User: The site is a mostly helical surface where methionines, leucines and aromatic rings lie among acidic side chains. How can a nanobody cover the greasy parts while accommodating the charges? The target is a transposon-transfer assisting protein from Bacillota, possibly a single domain of it.

Target: MRFTDDEWMLMMLYSPGTRTGLIAELQTMQKSLTGRDRNLRRWTASLLTKLAEMTDAEYGALDLYPDE

Starting nanobody: QVQLVESGGGLVQAGGSLRLSCAASGRTSSVLAFGWFRQAPGKEREIVGAIRWSEDRTYYADSVRGRVTISRDYAQNTVYLQMNSLKPEDTAVYYCAAFPNPDDDDSGPGSILVYWGQGTQVTVSS

Predicted complex (target, then binder):
């Protein structure tokens, strides 16, 4: 699974540590977003699609903090 | 409900360093993370990096990795972008953004916003 820089940023910023938890956080944000930030809405929708297509194990293998 | 003011931009020679500041005011307790973005003339705005506010966790775009550091002063509600080894291609307007915590108590559609500062110009001459 390949993620854009913006999607990596969202995962790093919002992930509580699990795939299902991140999905929940992003869905909450998506529900509250307006047309005022088209890019954030687009990035969130794309990331949600990718998260739905992966397993918890695949998610757990991601290195969200590569600078360590 | 969050105001962001960037400062610290200016003209610098290639190879030099600058430290940008982003002072946050208002309801900063609802901010999950701050990000630094930049936009060069004729280009789209791009991420530089971000920091989660409560944790000292950072992310950096590949184009700047190893040359920039994001830090915070929690007591002063200020986020910093330290840029080293500057190149002419780093010339851009740099923006601070505040990303809300979606779990914070806000009601209704449109109540969660990303807040942007006015930007600060960084010019790197050869």

Model: That depends on which side chains meet each patch. All structures and binding verdicts here are computed, not measured. Numbering runs sequentially along each chain, without an antibody scheme. Swaps are always in the nanobody, their contact partners are on the target, and each candidate is built on and compared with the best design so far.

User: What does Pro100Met + Gly108Gln do in CDR3? Pro100's backbone hydrogen-bonds to target Tyr14, and Gly108 grazes Ser32.

Model: The pair is predicted to be tolerated, with no gain, so the starting design stays. Met100 only brushes Tyr14, and Gln108 remains marginal. Elsewhere, new hydrogen bonds to target Met12 and Asp67 may offset lost CDR3 packing.

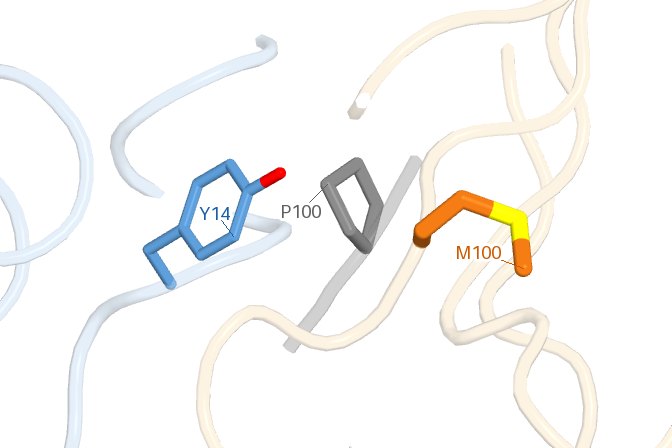
Pro100Met near Tyr14, with the old side chain gray, the new one orange and target residues blue. Dashes in these pictures mark polar contacts in a single prediction; some don't hold up in repeat predictions, and the text doesn't count them.

User: And Pro100Ile + Ser111Tyr? Besides that same proline, it replaces a serine at the fringe of target Ser32.

Model: This underperforms in silico. No reliable binding arrangement emerges, so neither contacts nor blame can be assigned.

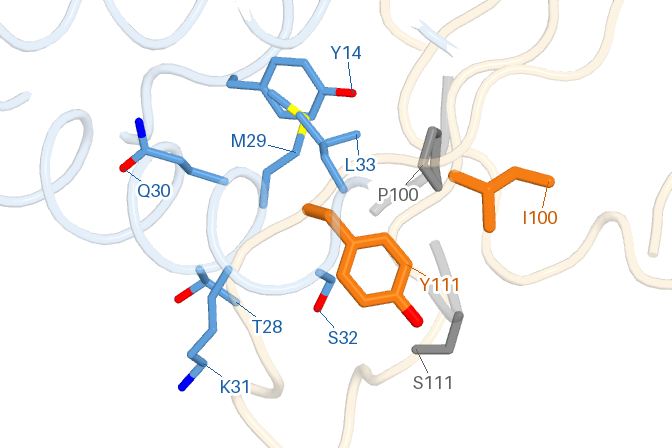
Pro100Ile + Ser111Tyr overlaid on the earlier pose, near target Tyr14 and Thr28 through Leu33.

User: In CDR1, Leu32 rests against target Tyr14. What about Leu32Phe?

Model: Predicted affinity hardly moves. The ring reaches both Leu13 and Tyr14, but binder Arg57 loses its hydrogen bond to Tyr65, and binder Pro102 leaves Thr28 and Met29, perhaps cancelling the gain.

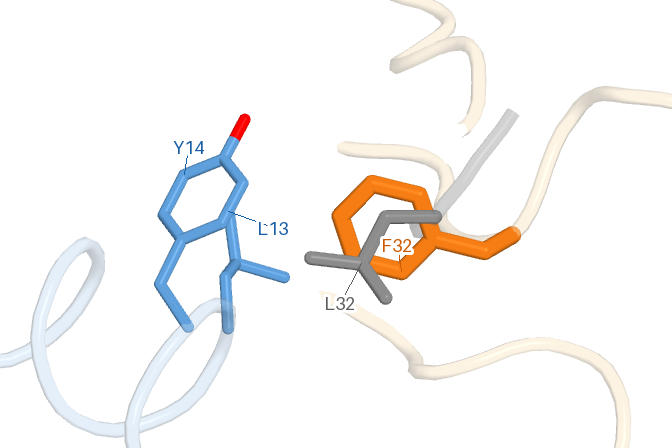
Leu32Phe beside target Leu13 and Tyr14.

User: Ser111 skims target Ser32, and Ile112 lies against it. How does Ser111Asn + Ile112Gln fare?

Model: It comes out level in silico. Asn111 finds no lasting partner, while Gln112 makes a backbone hydrogen bond to Ser32, suggesting that this edge accepts a neutral polar residue.

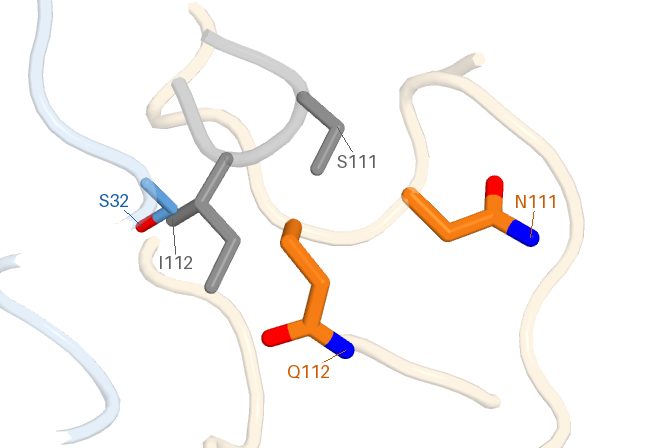
Ser111Asn + Ile112Gln near target Ser32.

User: Asp103 sits close to another negative charge, target Glu25. What happens with Asp103Gly?

Model: The swap is predicted to be neutral. Gly103 just grazes Thr28. The repulsion may be weak, or glycine's flexibility may offset the relief.

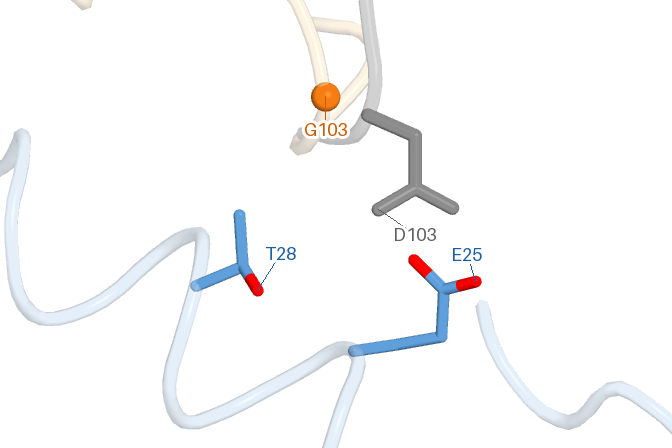
Asp103Gly with target Glu25 and Thr28.

User: What about Val114Leu, where the CDR3 valine touches target Leu40?

Model: It is expected to enhance affinity and is carried forward. Leu114 keeps Leu40, reaches Trp43 and hydrogen-bonds through its backbone to Asp37. The longer side chain probably fills this hydrophobic patch more fully.

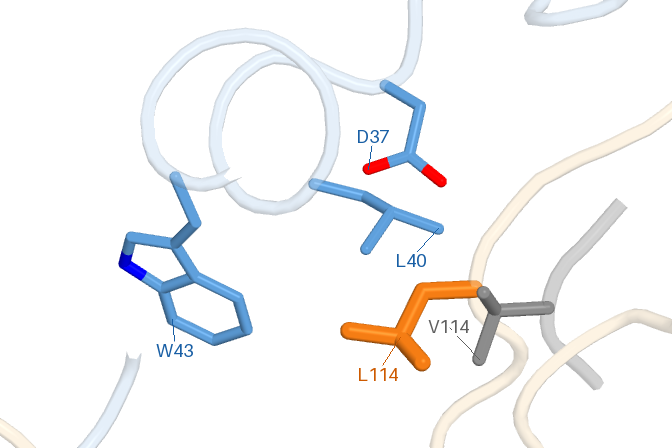
Val114Leu with target Asp37, Leu40 and Trp43.

User: Gly110 shares a backbone hydrogen bond with target Ser32. How does Gly110Arg compare?

Model: The prediction is reduced affinity. Arg110 holds no stable contact, so that bond is lost. Glycine may permit a backbone shape or close approach that a side chain hinders.

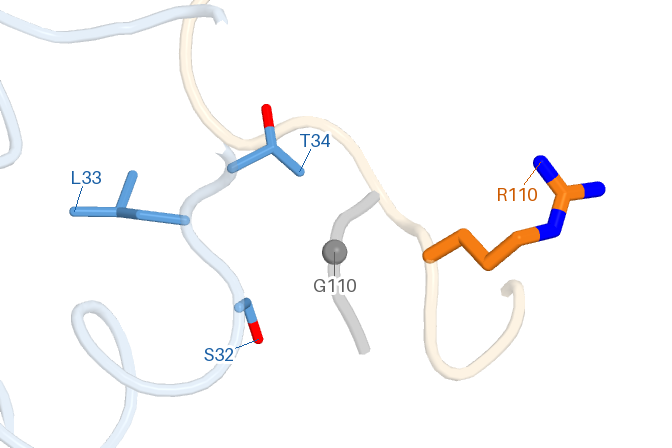
Gly110Arg near target Ser32, Leu33 and Thr34.

User: Consider Tyr59Glu + Pro100Gly. Tyr59 in CDR2 covers target Trp8, Met9 and Met12, while Pro100 now touches Leu40 as well as bonding to Tyr14.

Model: This is predicted to be severely damaging, and the nanobody docks differently. Glu59 retains only Met12, and Gly100 disengages. Placing a charge on a greasy patch and loosening CDR3 could both contribute.

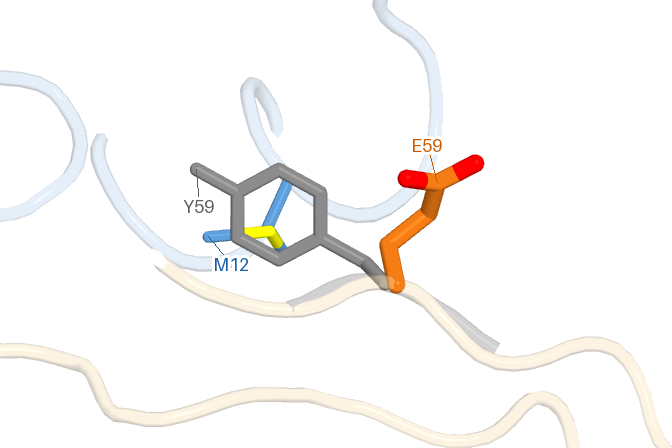
Tyr59Glu near target Met12, with the old binder overlaid on the new pose.

User: What if that tyrosine alone changes, through Tyr59Val?

Model: The candidate underperforms in silico. Val59 keeps Met9 and Met12 but misses Trp8, which suggests that this position needs reach as well as hydrophobicity.

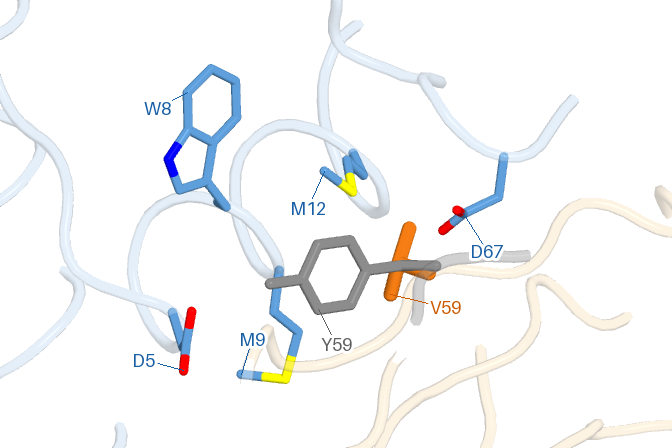
Tyr59Val with target Trp8, Met9, Met12 and nearby residues.

User: And Ala33Met + Leu114Thr? Ala33 in CDR1 contacts target Leu13, and Leu114 engages Asp37, Leu40 and Trp43.

Model: A large drop in affinity is expected, and the complex cannot be modelled with confidence. Methionine might crowd Leu13 and threonine might cover its patch poorly, but their effects cannot be separated.

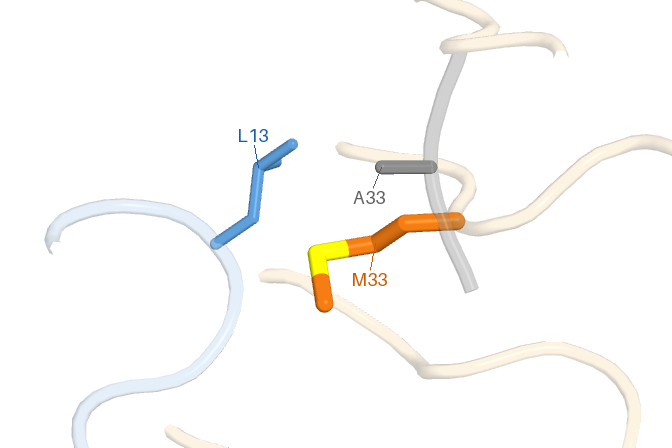
Ala33Met beside target Leu13.

User: Ile112 now nestles against target Met29, Ser32 and Leu33, with backbone bonds to Ser32 and Thr34. What does Ile112Glu do?

Model: It is predicted to be damaging. Glu112 trades those contacts for Arg36 and lands near the like-charged Asp37. Since glutamine was tolerated in an earlier pair, the charge is the likelier problem.

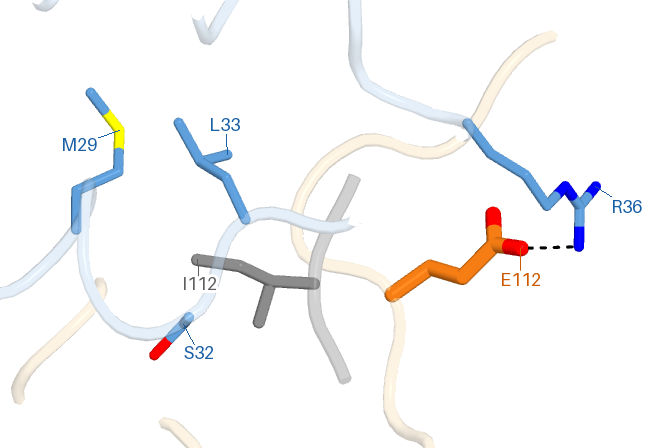
Ile112Glu among target Met29, Ser32, Leu33 and Arg36.

User: How about Leu114Lys, at the leucine that meets target Asp37, Leu40 and Trp43?

Model: It underperforms badly in silico, yielding no trustworthy complex. Despite the nearby Asp37, the position probably faces Leu40 and Trp43, where burying a charge is costly.

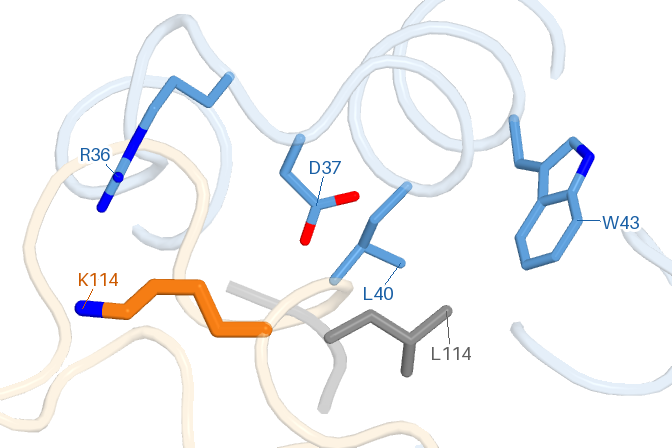
Leu114Lys overlaid on the earlier pose, near target Arg36, Asp37, Leu40 and Trp43.

User: Arg57 in CDR2 touches target Met12, hydrogen-bonds to Tyr65 and forms a salt bridge with Glu68. Gly110 bonds to Ser32. What of Arg57Ala + Gly110Glu?

Model: Together they are expected to reduce affinity. Ala57 merely skims Met12, and Glu110 has no consistent partner. Either loss could matter, though position 110 behaves as it did with arginine.

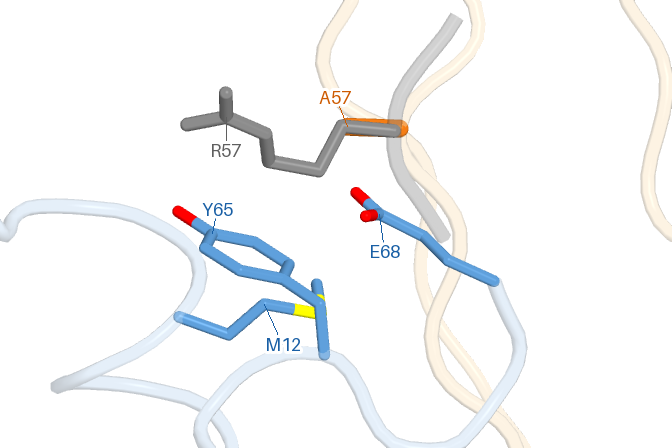
Arg57Ala with target Met12, Tyr65 and Glu68.

User: And Pro100Leu + Leu114Val? Both original residues touch target Leu40; the proline also engages Tyr14, and the leucine Asp37 and Trp43.

Model: The combination is predicted to be damaging. Leu100 only brushes Tyr14, Val114 keeps just Leu40, and binder Ala50 loses Leu13. Undoing the earlier gain at 114 may be explanation enough.

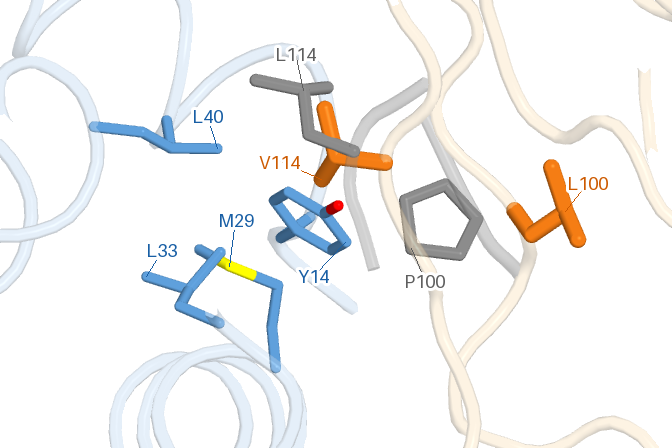
Pro100Leu + Leu114Val near target Tyr14, Met29, Leu33 and Leu40, with the old binder overlaid on the new pose.

User: What about Ala33Gly + Tyr59Trp? The alanine meets target Leu13, and the tyrosine spans Trp8, Met9 and Met12.

Model: This outperforms in silico and becomes the best design so far. Trp59 keeps the tyrosine's partners and adds Asp5 and Pro66, while Gly33 nearly lets go of Leu13. Binder Arg52 gains a hydrogen bond to Ser15's backbone. The broader ring is a plausible cause, though neither swap is tested alone.

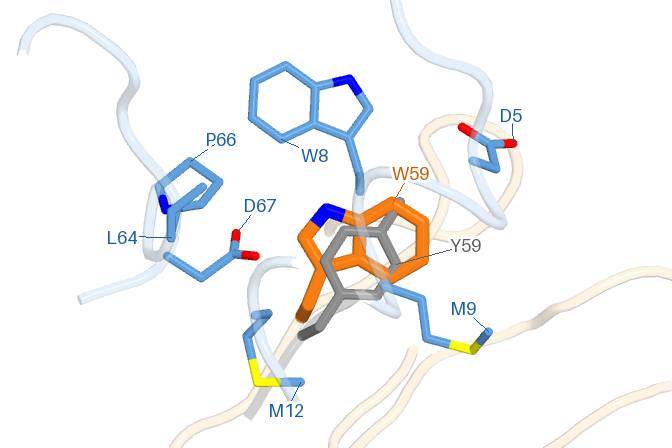
Tyr59Trp with target Asp5, Trp8, Met9, Met12, Pro66 and nearby residues.

User: Asn101 grazes target Glu25, and Ile112 engages Met29 and Ser32 through Thr34. How does Asn101Leu + Ile112Val do?

Model: It is predicted to be tolerated, without benefit, and is not kept. Leu101 makes no persistent contact, and Val112 retains only Ser32. Binder Asp103 no longer sits near Glu25, which might compensate.

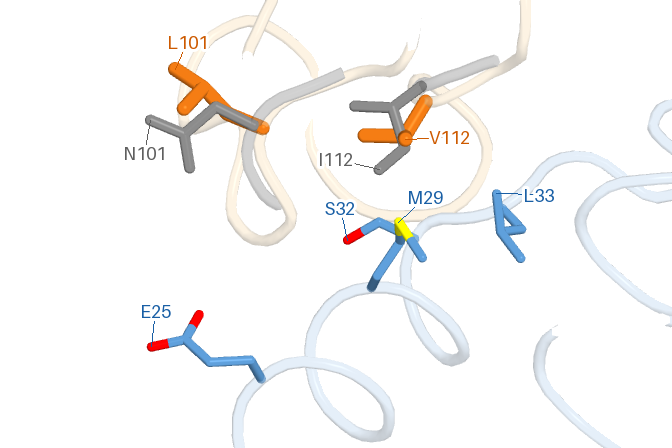
Asn101Leu + Ile112Val near target Glu25, Met29, Ser32 and Leu33.

User: Arg52 in CDR2 leans on target Leu13 and hydrogen-bonds to the backbones of Leu13 and Ser15. Trp59 covers the patch around Trp8. What does Arg52Phe + Trp59Arg do?

Model: Expected affinity falls sharply. Phe52 still touches Leu13, but its ring cannot donate those hydrogen bonds. Arg59 bonds to the backbones of Asp63 and Leu64 while giving up Asp5 and Met9, and binder Phe99 loses Leu40 and Trp43. The new polar contacts apparently cannot repay the combined losses.

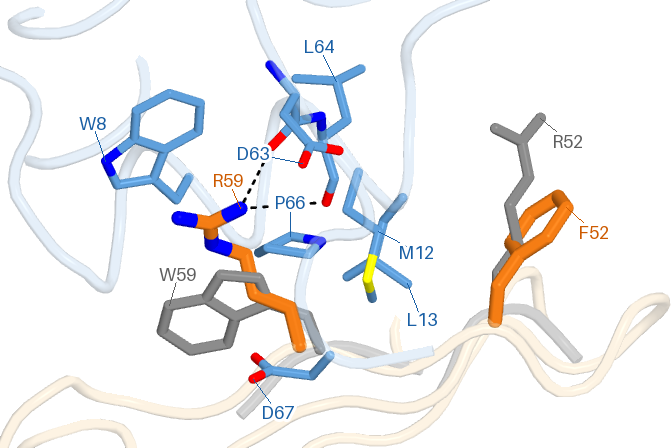
Arg52Phe + Trp59Arg with target Trp8, Met12, Leu13, Asp63, Leu64 and nearby residues.

User: And Asp104Ser + Ser107Val, at CDR3 positions with no regular target contact?

Model: The pair is predicted to be advantageous and is kept. Neither new residue engages the target, and binder Arg52 loses its Leu13 packing and Ser15 bond, so contacts do not explain the gain. Less negative charge near an acidic target, or a changed loop shape, might.

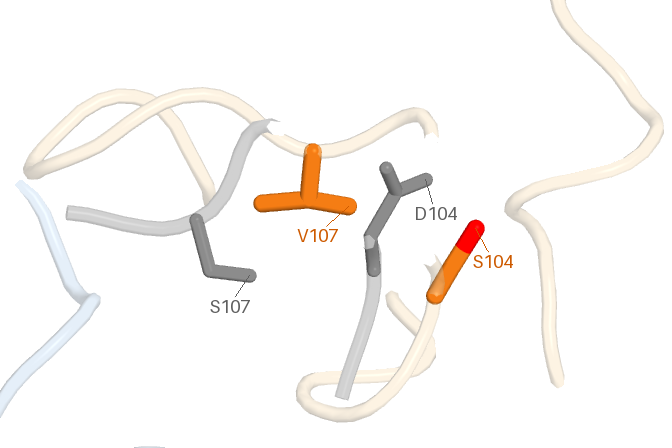
Asp104Ser + Ser107Val, with the old binder overlaid on the new pose and no target residue close enough to draw.

User: Which design is best overall?

Model: The one carrying Ala33Gly + Tyr59Trp + Asp104Ser + Ser107Val + Val114Leu. It far outperforms the start in silico, with a confidently predicted interface.

Final nanobody: QVQLVESGGGLVQAGGSLRLSCAASGRTSSVLGFGWFRQAPGKEREIVGAIRWSEDRTWYADSVRGRVTISRDYAQNTVYLQMNSLKPEDTAVYYCAAFPNPDSDDVGPGSILLYWGQGTQVTVSS

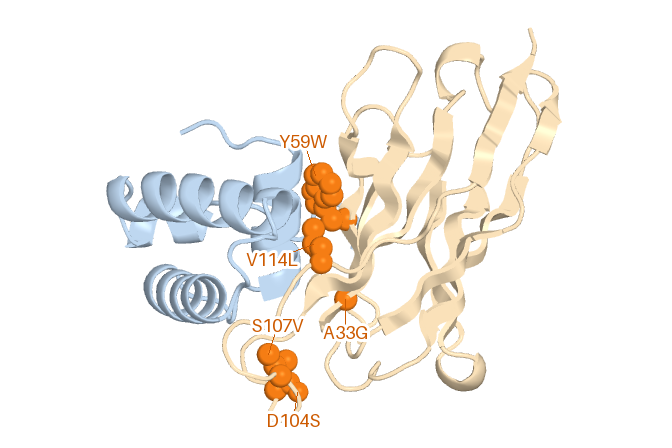
The whole final complex, target pale blue and binder pale orange, with side chains that differ from the start as orange spheres.

User: So what does this target want from a binder?

Model: The predictions favor broad hydrophobic coverage: a large aromatic at binder position 59 over target Trp8, Met9 and Met12, and leucine at 114 against Leu40 and Trp43. Binder Phe99, never swapped, bridges these regions, supported by framework Phe37 and Ile47.

Around that core, they favor keeping binder Gly110 and the backbone bonds from CDR3 to target Ser32, Thr34 and Asp37. Position 112 accepts several uncharged side chains. Binder Arg52 bonds to Leu13's backbone, Arg57 and Arg65 pair with target Glu68 and Asp67, and Pro100 meets Tyr14. The best design retains all these and a small residue at 33, though no single swap establishes their individual worth.

The predictions argue against small or charged residues at 59, shorter or charged ones at 114, glutamate at 112 and long charged side chains at 110.